Interviewer: What is the target, and where does the binder sit?

Designer: It is a beta-lactamase hydrolase domain-containing protein from Corallococcus, possibly just one domain of it. A 91-residue minibinder sits against a site made mostly of loops. Every structure and outcome here is a computer prediction, not a measurement.

Interviewer: The target sequence is MATERIKLGERWTVELSQPTRERVEALAAEGFRSLVNLRTSEEVGQALSPDEEGAVARQHGLQYLHMPVPPSNLGTEAARKFDEAVARLPAPTLVHCASGRRAGLLTLTQVARAEGLSGDDAVARAERLGIELNDQAKSILRQYADGEGRR

The starting binder is NEDEGLSEEELEEKYRKIGEKISRELVNKYIEKYYKEYKSGKKNLQQIVAELQQKLIKELKRKGMPSDSTDDEKPKLMLKLLKEKFKKKSQ

In silico complex, binder last:
């Protein structure tokens, strides 16, 4: 039932798999106020479509955001769009994709900016937390944390 | 993870092949269970693939391997294999 998740301060939790229907139904009782789904509608293997997940989430008192991010579109622009999209979501917020890599990266970009972390410190934070980042993701994180989308 | 000496393309191909192998193994391991659930109407193919994808992700993470299914190839492979095997079992 429960899947591994990583808490990033008081505002963010990264879900390391896609939540089941039952998981979504329980989030408000666990104290979450918002749910962010980064999966595209075209991804195979979604027991709930993004629209269905949103309906369940809102039925149980969560604010829901579907911001589809294809893995090929990860970059500093996706991080900027994420920042803008999540700005008004009440905390705590759970963020998920399929495996947690997209959710982990994008949420870390926000934590790095909010806490004033350098790119190197943000990457080190990810490693300590167990958030999986390949070289491209580390470069994106460094670039975003060290400047306004530049290194 | 010791991938020195491999190009980005070679690493992607290596991980693609391993993920594909594990995906086939998972389908084979759970095929009898899922056929029963599918035939009875308890689960549809998307639900079954979603469960198999979660099993794949957990297995890759346990092995310390990249668990990102960025191009949907593994879930699509699983769906294809399930359709083929279910059709054979229904004959």
């Amino acid at each position: 039932m429960a899947t591994e998740r990583i808490k990033l301060g008081e505002r963010w939790t990264v879900e390391l798999s896609q939540p089941t229907r039952e998981r979504v139904e329980a989030l408000a009782a666990e104290g979450f106020r918002s749910l962010v789904n980064l999966r595209t509608s075209e991804e195979v293997g979604q027991a709930l479509s993004p629209d269905e997940e949103g309906a369940v989430a809102r039925q149980h008192g969560l604010q829901y955001l579907h911001m589809p991010v294809p893995p090929s579109n990860l970059g500093t622009e996706a991080a900027r769009k994420f920042d803008e999209a999540v700005a008004r979501l009440p905390a705590p917020t759970l963020v998920h994709c399929a495996s947690g890599r997209r959710a982990g990266l994008l949420t870390l970009t926000q934590v790095a900016r909010a806490e004033g972390l350098s790119g190197d410190d943000a990457v080190a934070r990810a490693e300590r937390l167990g958030i999986e980042l390949n070289d491209q993701a580390k470069s994106i994180l460094r670039q975003y944390a060290d400047g306004e989308g530049r290194r | 993870n010791e991938d020195e000496g491999l190009s980005e393309e070679e690493l992607e191909e290596k991980y693609r092949k391993i993920g594909e192998k594990i995906s086939r193994e998972l389908v084979n391991k759970y095929i009898e269970k899922y056929y029963k659930e599918y035939k009875s109407g308890k689960k549809n193919l998307q639900q079954i693939v979603a469960e198999l994808q979660q099993k794949l992700i957990k297995e890759l993470k346990r092995k310390g391997m990249p668990s990102d299914s960025t191009d949907d190839e593994k879930p699509k492979l699983m769906l294809k294999l399930l359709k083929e095997k279910f059709k054979k079992k229904s004959q």

How do they meet?

Designer: On binder helix 2, Gln46 and Gln54 hydrogen-bond to the backbone of target Gly45 and Gln18, respectively. Binder Val49 and Ala50 cover target Gly45, while binder Ile57 meets target Ser99. Binder helix 3 rests against target Val44, and the preceding loop reaches target Arg101 and Glu132.

Interviewer: What does Gln53Leu + Gln54Lys do to the binder?

Designer: Predicted affinity decreases sharply, and no reliable pose emerges. Binder Gln53 originally grazes the site, beside Gln54 and its backbone bond. Losing these neutral amides may remove useful polar partners.

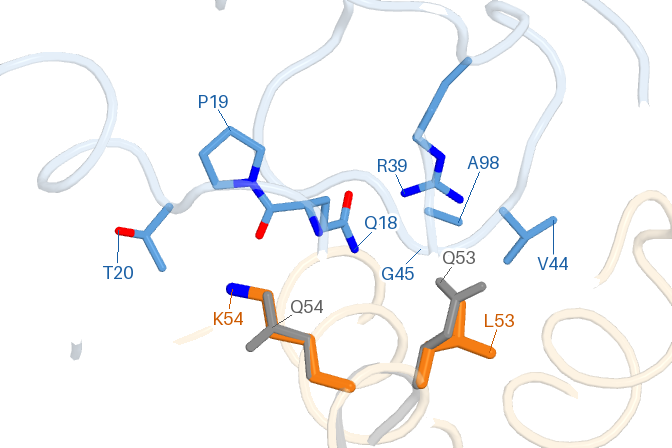
Gln53Leu + Gln54Lys overlaid on the earlier pose near target Gln18 and Arg39, with old side chains gray, new ones orange and target residues blue. These views use one predicted model apiece and draw its polar contacts as dashes; some don't hold up in repeat predictions, and the text doesn't count them.

Interviewer: And Gln53Ile + Met65Ala + Asp72Asn?

Designer: It ranks lower than the start, with uncertain placement. Neutralizing binder Asp72 should ease repulsion from target Glu43, but the other swaps may outweigh that.

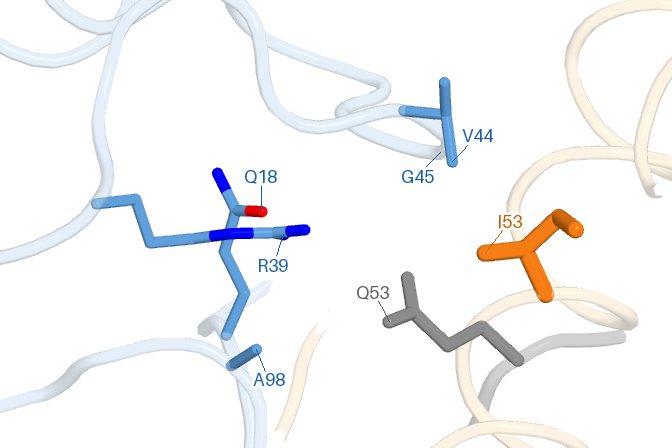
Gln53Ile near target Gln18, Arg39 and Ala98.

Interviewer: What about Gln46Asp + Asp68Arg?

Designer: Predicted affinity is essentially unchanged, so the start remains the running best. Binder Asp46 keeps the bond to target Gly45, while binder Arg68 only brushes target Arg101. The pose shifts, pairing binder Asp72 with target Arg102 but separating binder Ile57 from target Ser99. Gains and losses may cancel.

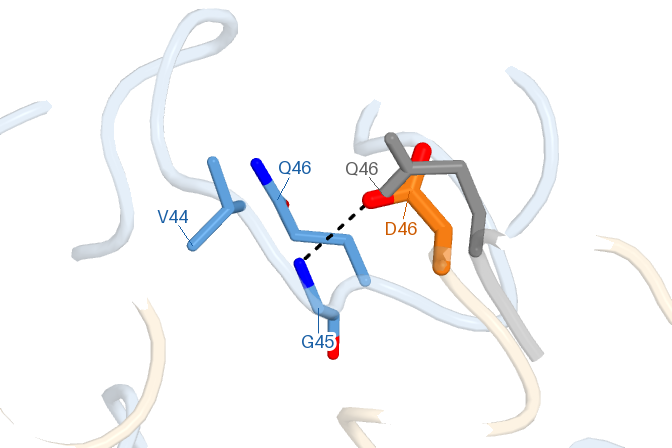
Gln46Asp beside target Val44, Gly45 and Gln46.

Interviewer: How does Gln46Trp + Asp68Gln fare?

Designer: It underperforms badly in silico, without a trustworthy pose. Bulky tryptophan may not fit where glutamine and aspartate both bond to target Gly45, though neither swap is isolated.

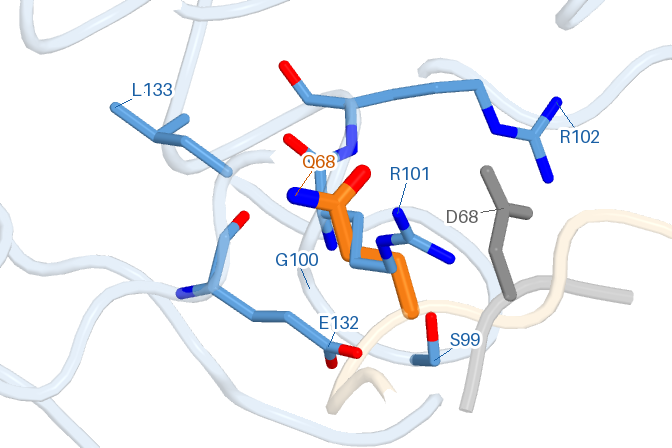
Asp68Gln overlaid on the earlier pose near target Arg101 and Glu132.

Interviewer: And Ala50Tyr + Lys58Thr + Pro75Val?

Designer: This design ranks far lower and cannot be placed reliably. Binder Ala50 lies against target Gly45, probably leaving little room for a ring. Replacing binder Pro75 could also disturb packing against target Val44.

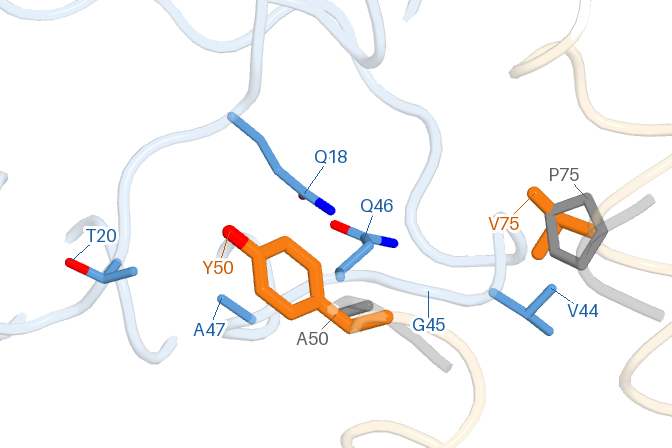
Ala50Tyr + Pro75Val near target Val44, Gly45 and Ala47.

Interviewer: What about Ile57Leu + Lys83Glu?

Designer: Predicted affinity increases greatly, making this the running best. Binder Leu57 still meets target Ser99, and position 83 has no lasting contact before or after. Binder Gln54 gains a hydrogen bond to target Ser17, binder Ser67 bonds through its backbone to target Arg101, and binder Glu8 meets target Asp135. Leucine's different branching may seat the helix better, but either swap could contribute.

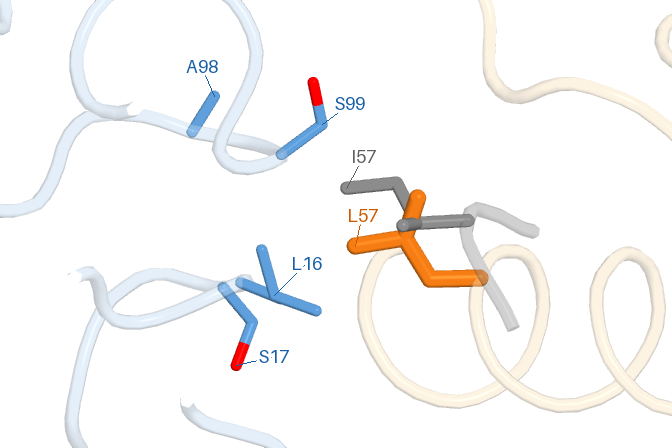
Ile57Leu among target Leu16, Ser17 and Ser99.

Interviewer: What happens with Pro66Lys + Lys80Glu?

Designer: Predicted affinity is lower than for the running best. Binder Lys66 presses against target Glu132, which proline only skims, and binder Glu80 makes no stable contact. The cost may lie elsewhere: the bond to target Ser17 disappears, and binder Lys76 leaves target Val44.

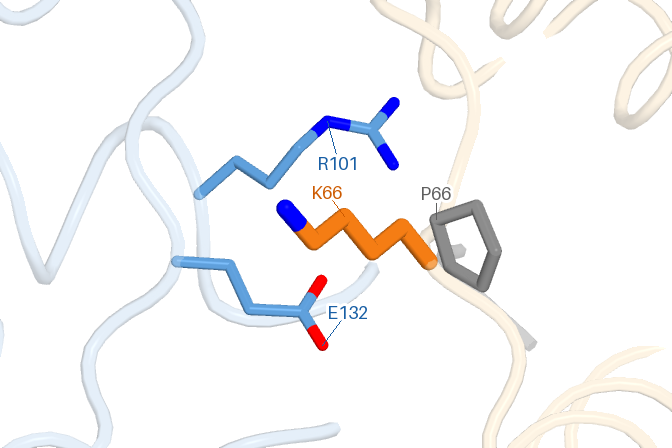
Pro66Lys beside target Arg101 and Glu132.

Interviewer: And Ala50Leu + Gln53Tyr?

Designer: It ranks much lower, with no dependable pose. Both side chains grow, and binder Ala50 already nestles against target Gly45 and Ala47, so crowding is plausible.

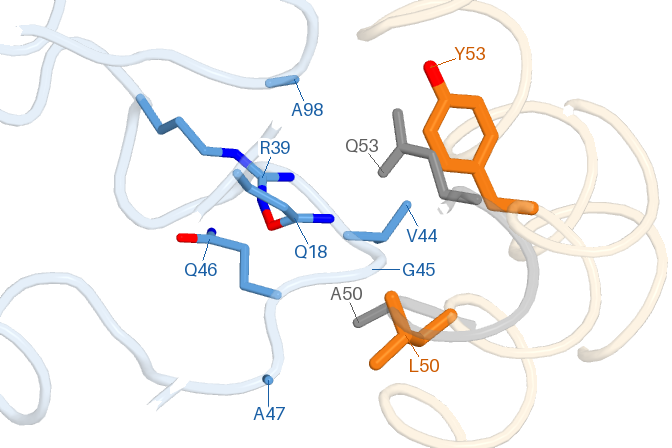
Ala50Leu + Gln53Tyr near target Gly45, Ala47 and Ala98.

Interviewer: How about Glu8Asp + Pro66Gln + Lys76Ala?

Designer: Predicted affinity decreases steeply. Binder Asp8 keeps a negative charge near target Asp135, and binder Gln66 makes only glancing contact. Alanine at 76 largely gives up target Val44, suggesting that lysine's long hydrocarbon stem matters. Hydrogen bonds to target Ser17, Arg101 and Glu132 are also lost.

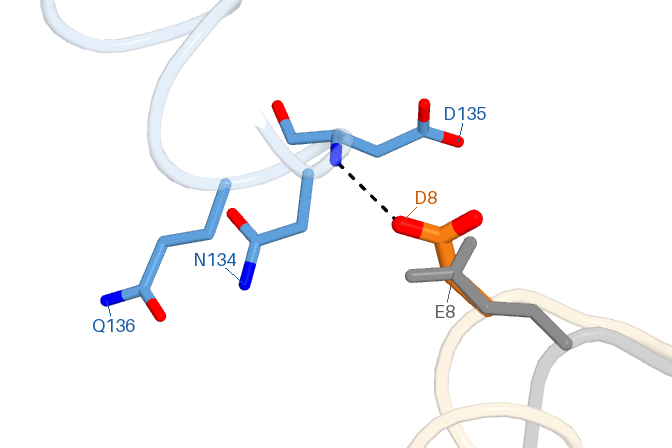
Glu8Asp near target Asn134 and Asp135.

Interviewer: And Gln53Tyr + Lys61Asn + Pro66His?

Designer: It underperforms heavily in silico. Binder Tyr53 and His66 gain packing against target Ala98 and Glu132, respectively, while position 61 stays unengaged. However, binder Gln54 and Ser67 lose hydrogen bonds, which the added packing apparently cannot replace.

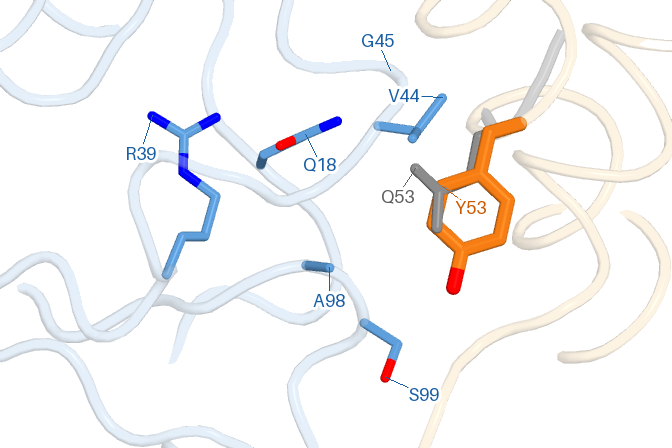
Gln53Tyr near target Gln18, Ala98 and Ser99.

Interviewer: What does Ala50Glu + Ser67His do?

Designer: Predicted affinity is far lower, and the pose is unresolved. Binder Ser67 hydrogen-bonds to target Arg101 and Glu132, an arrangement histidine may not reproduce. Glutamate also brings bulk and charge to the snug position 50.

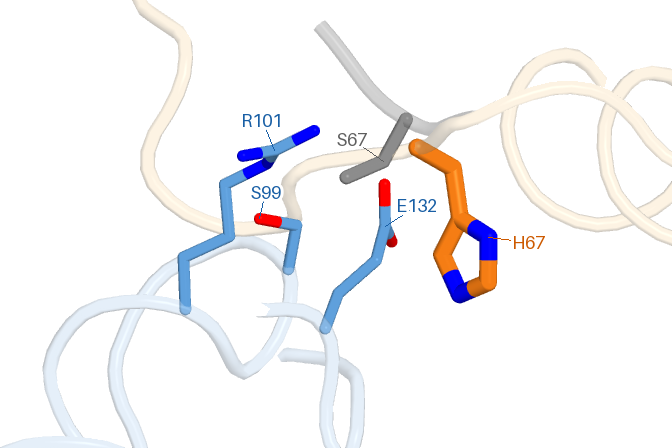
Ser67His overlaid on the earlier pose near target Arg101 and Glu132.

Interviewer: And Glu12Lys + Leu79Gly?

Designer: The design ranks far lower, lacking a convincing pose. Glycine removes the side chain lying against target Val44 and may loosen binder helix 3. Binder Glu12 only grazes target Asn134, but its charge reversal could matter too.

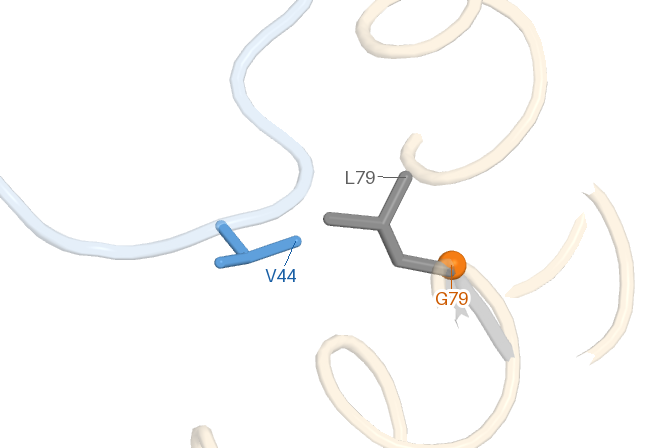
Leu79Gly overlaid on the earlier pose beside target Val44.

Interviewer: How does Lys58Arg + Lys61Arg + Lys74Leu fare?

Designer: It outperforms the running best in silico and replaces it. Unlike lysine, binder Arg61 lies against target Leu16 and bonds to the backbone of target Leu16 and Ser99, plausibly because its guanidinium donates hydrogen bonds in several directions. Positions 58 and 74 remain unengaged. Binder Gln53 now bonds to target Gln18, and binder Asp68 forms a salt bridge with target Arg101, although some contacts go, including those with target Ser17 and from binder Gln47.

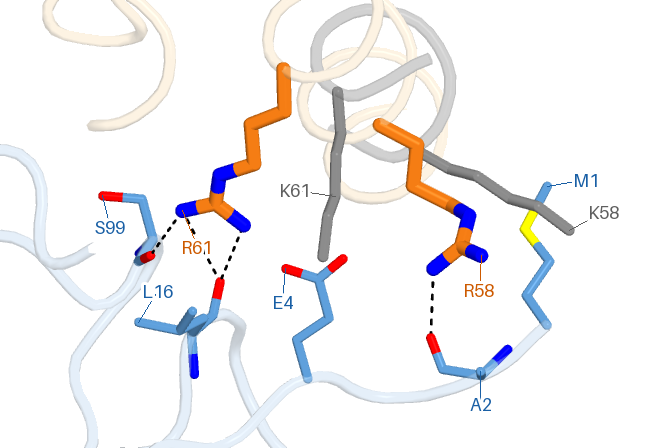
Lys58Arg + Lys61Arg with target Leu16 and Ser99.

Interviewer: What about Arg61Ala + Asp71Glu?

Designer: Predicted affinity decreases. Binder Glu71 keeps the hydrogen bond to target Ser99 and adds salt bridges to target Arg101 and Arg102. Alanine, however, forfeits the contacts of binder Arg61, which seem to be worth more.

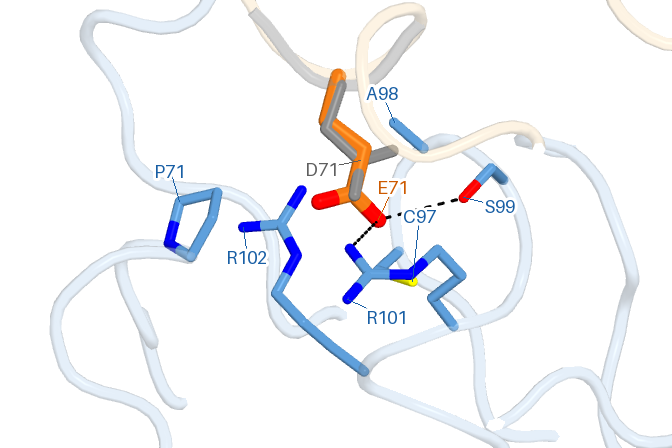
Asp71Glu near target Ser99, Arg101 and Arg102.

Interviewer: And Glu8Asn + Arg61Met?

Designer: That ranks far lower. Binder Asn8 removes a like charge near target Asp135 but hardly reaches it. Binder Met61 meets target Ala2, and its side chain cannot donate arginine's hydrogen bonds. Binder Gln53 also loses its bond to target Gln18. This again suggests that arginine matters at 61, without isolating it.

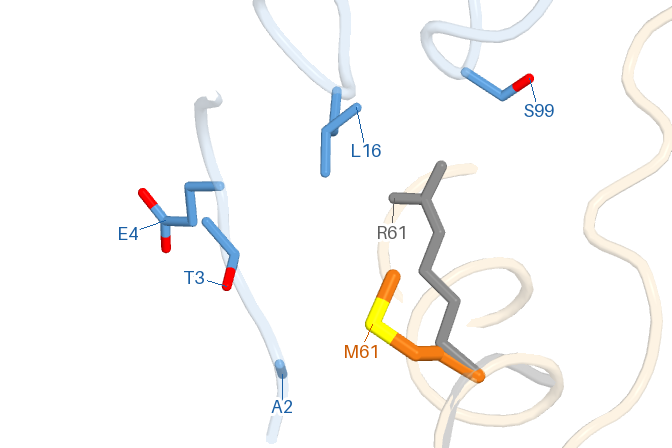
Arg61Met near target Ala2, Leu16 and Ser99.

Interviewer: What happens with Met65Arg + Thr70Val?

Designer: Predicted affinity is higher, and both swaps are kept. The local contacts do not explain why: binder Arg65 replaces an unengaged methionine with a like charge near target Arg101, and position 70 still just brushes target Ser99. Elsewhere, binder Glu12 gains a salt bridge to target Arg101, and binder Gln47 and Leu57 gain packing against target Ala47 and Ser17, respectively. Binder Ser67 loses its bonds to target Glu132.

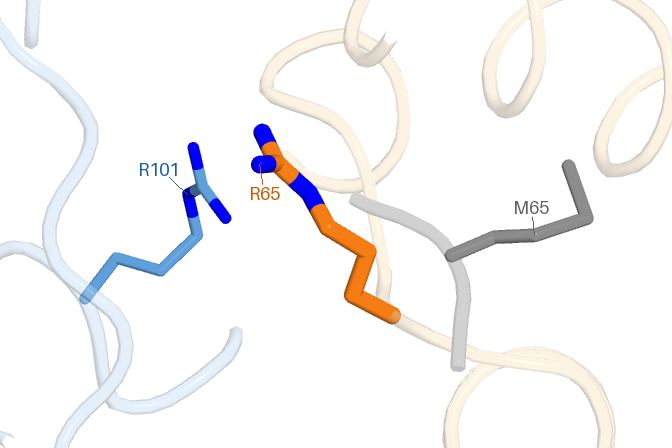
Met65Arg beside target Arg101.

Interviewer: Which design is best overall?

Designer: That one, ranking far higher than the start with a confidently predicted interface. It carries Ile57Leu + Lys58Arg + Lys61Arg + Met65Arg + Thr70Val + Lys74Leu + Lys83Glu.

Its sequence is NEDEGLSEEELEEKYRKIGEKISRELVNKYIEKYYKEYKSGKKNLQQIVAELQQKLLRELRRKGRPSDSVDDELPKLMLKLLEEKFKKKSQ

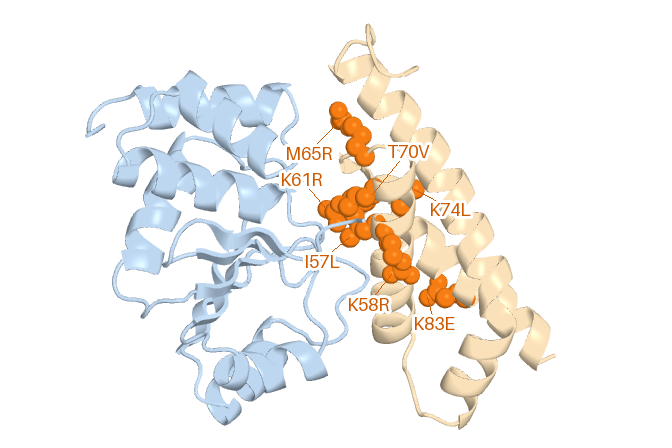
The final complex, with the target pale blue, the binder pale orange and side chains that differ from the start as orange spheres.

Interviewer: What does this target want from a binder?

Designer: Because the swaps come in groups, individual preferences are inferences. The predictions favor a helix that hydrogen-bonds to the target's loops, using binder Gln53, Gln54 and Arg61, with glutamine or aspartate at 46. For packing, they favor small Ala50, Leu57 against target Ser17 and Ser99, and hydrocarbon from binder Val49, Pro75, Lys76 and Leu79 around target Val44. Acidic binder residues at 12 and 68 complement target Arg101. The predictions argue against enlarging binder position 50, putting hydrophobic or aromatic residues at 53, trimming 76 or 79, and trading the backbone bonds of Arg61 for salt bridges elsewhere.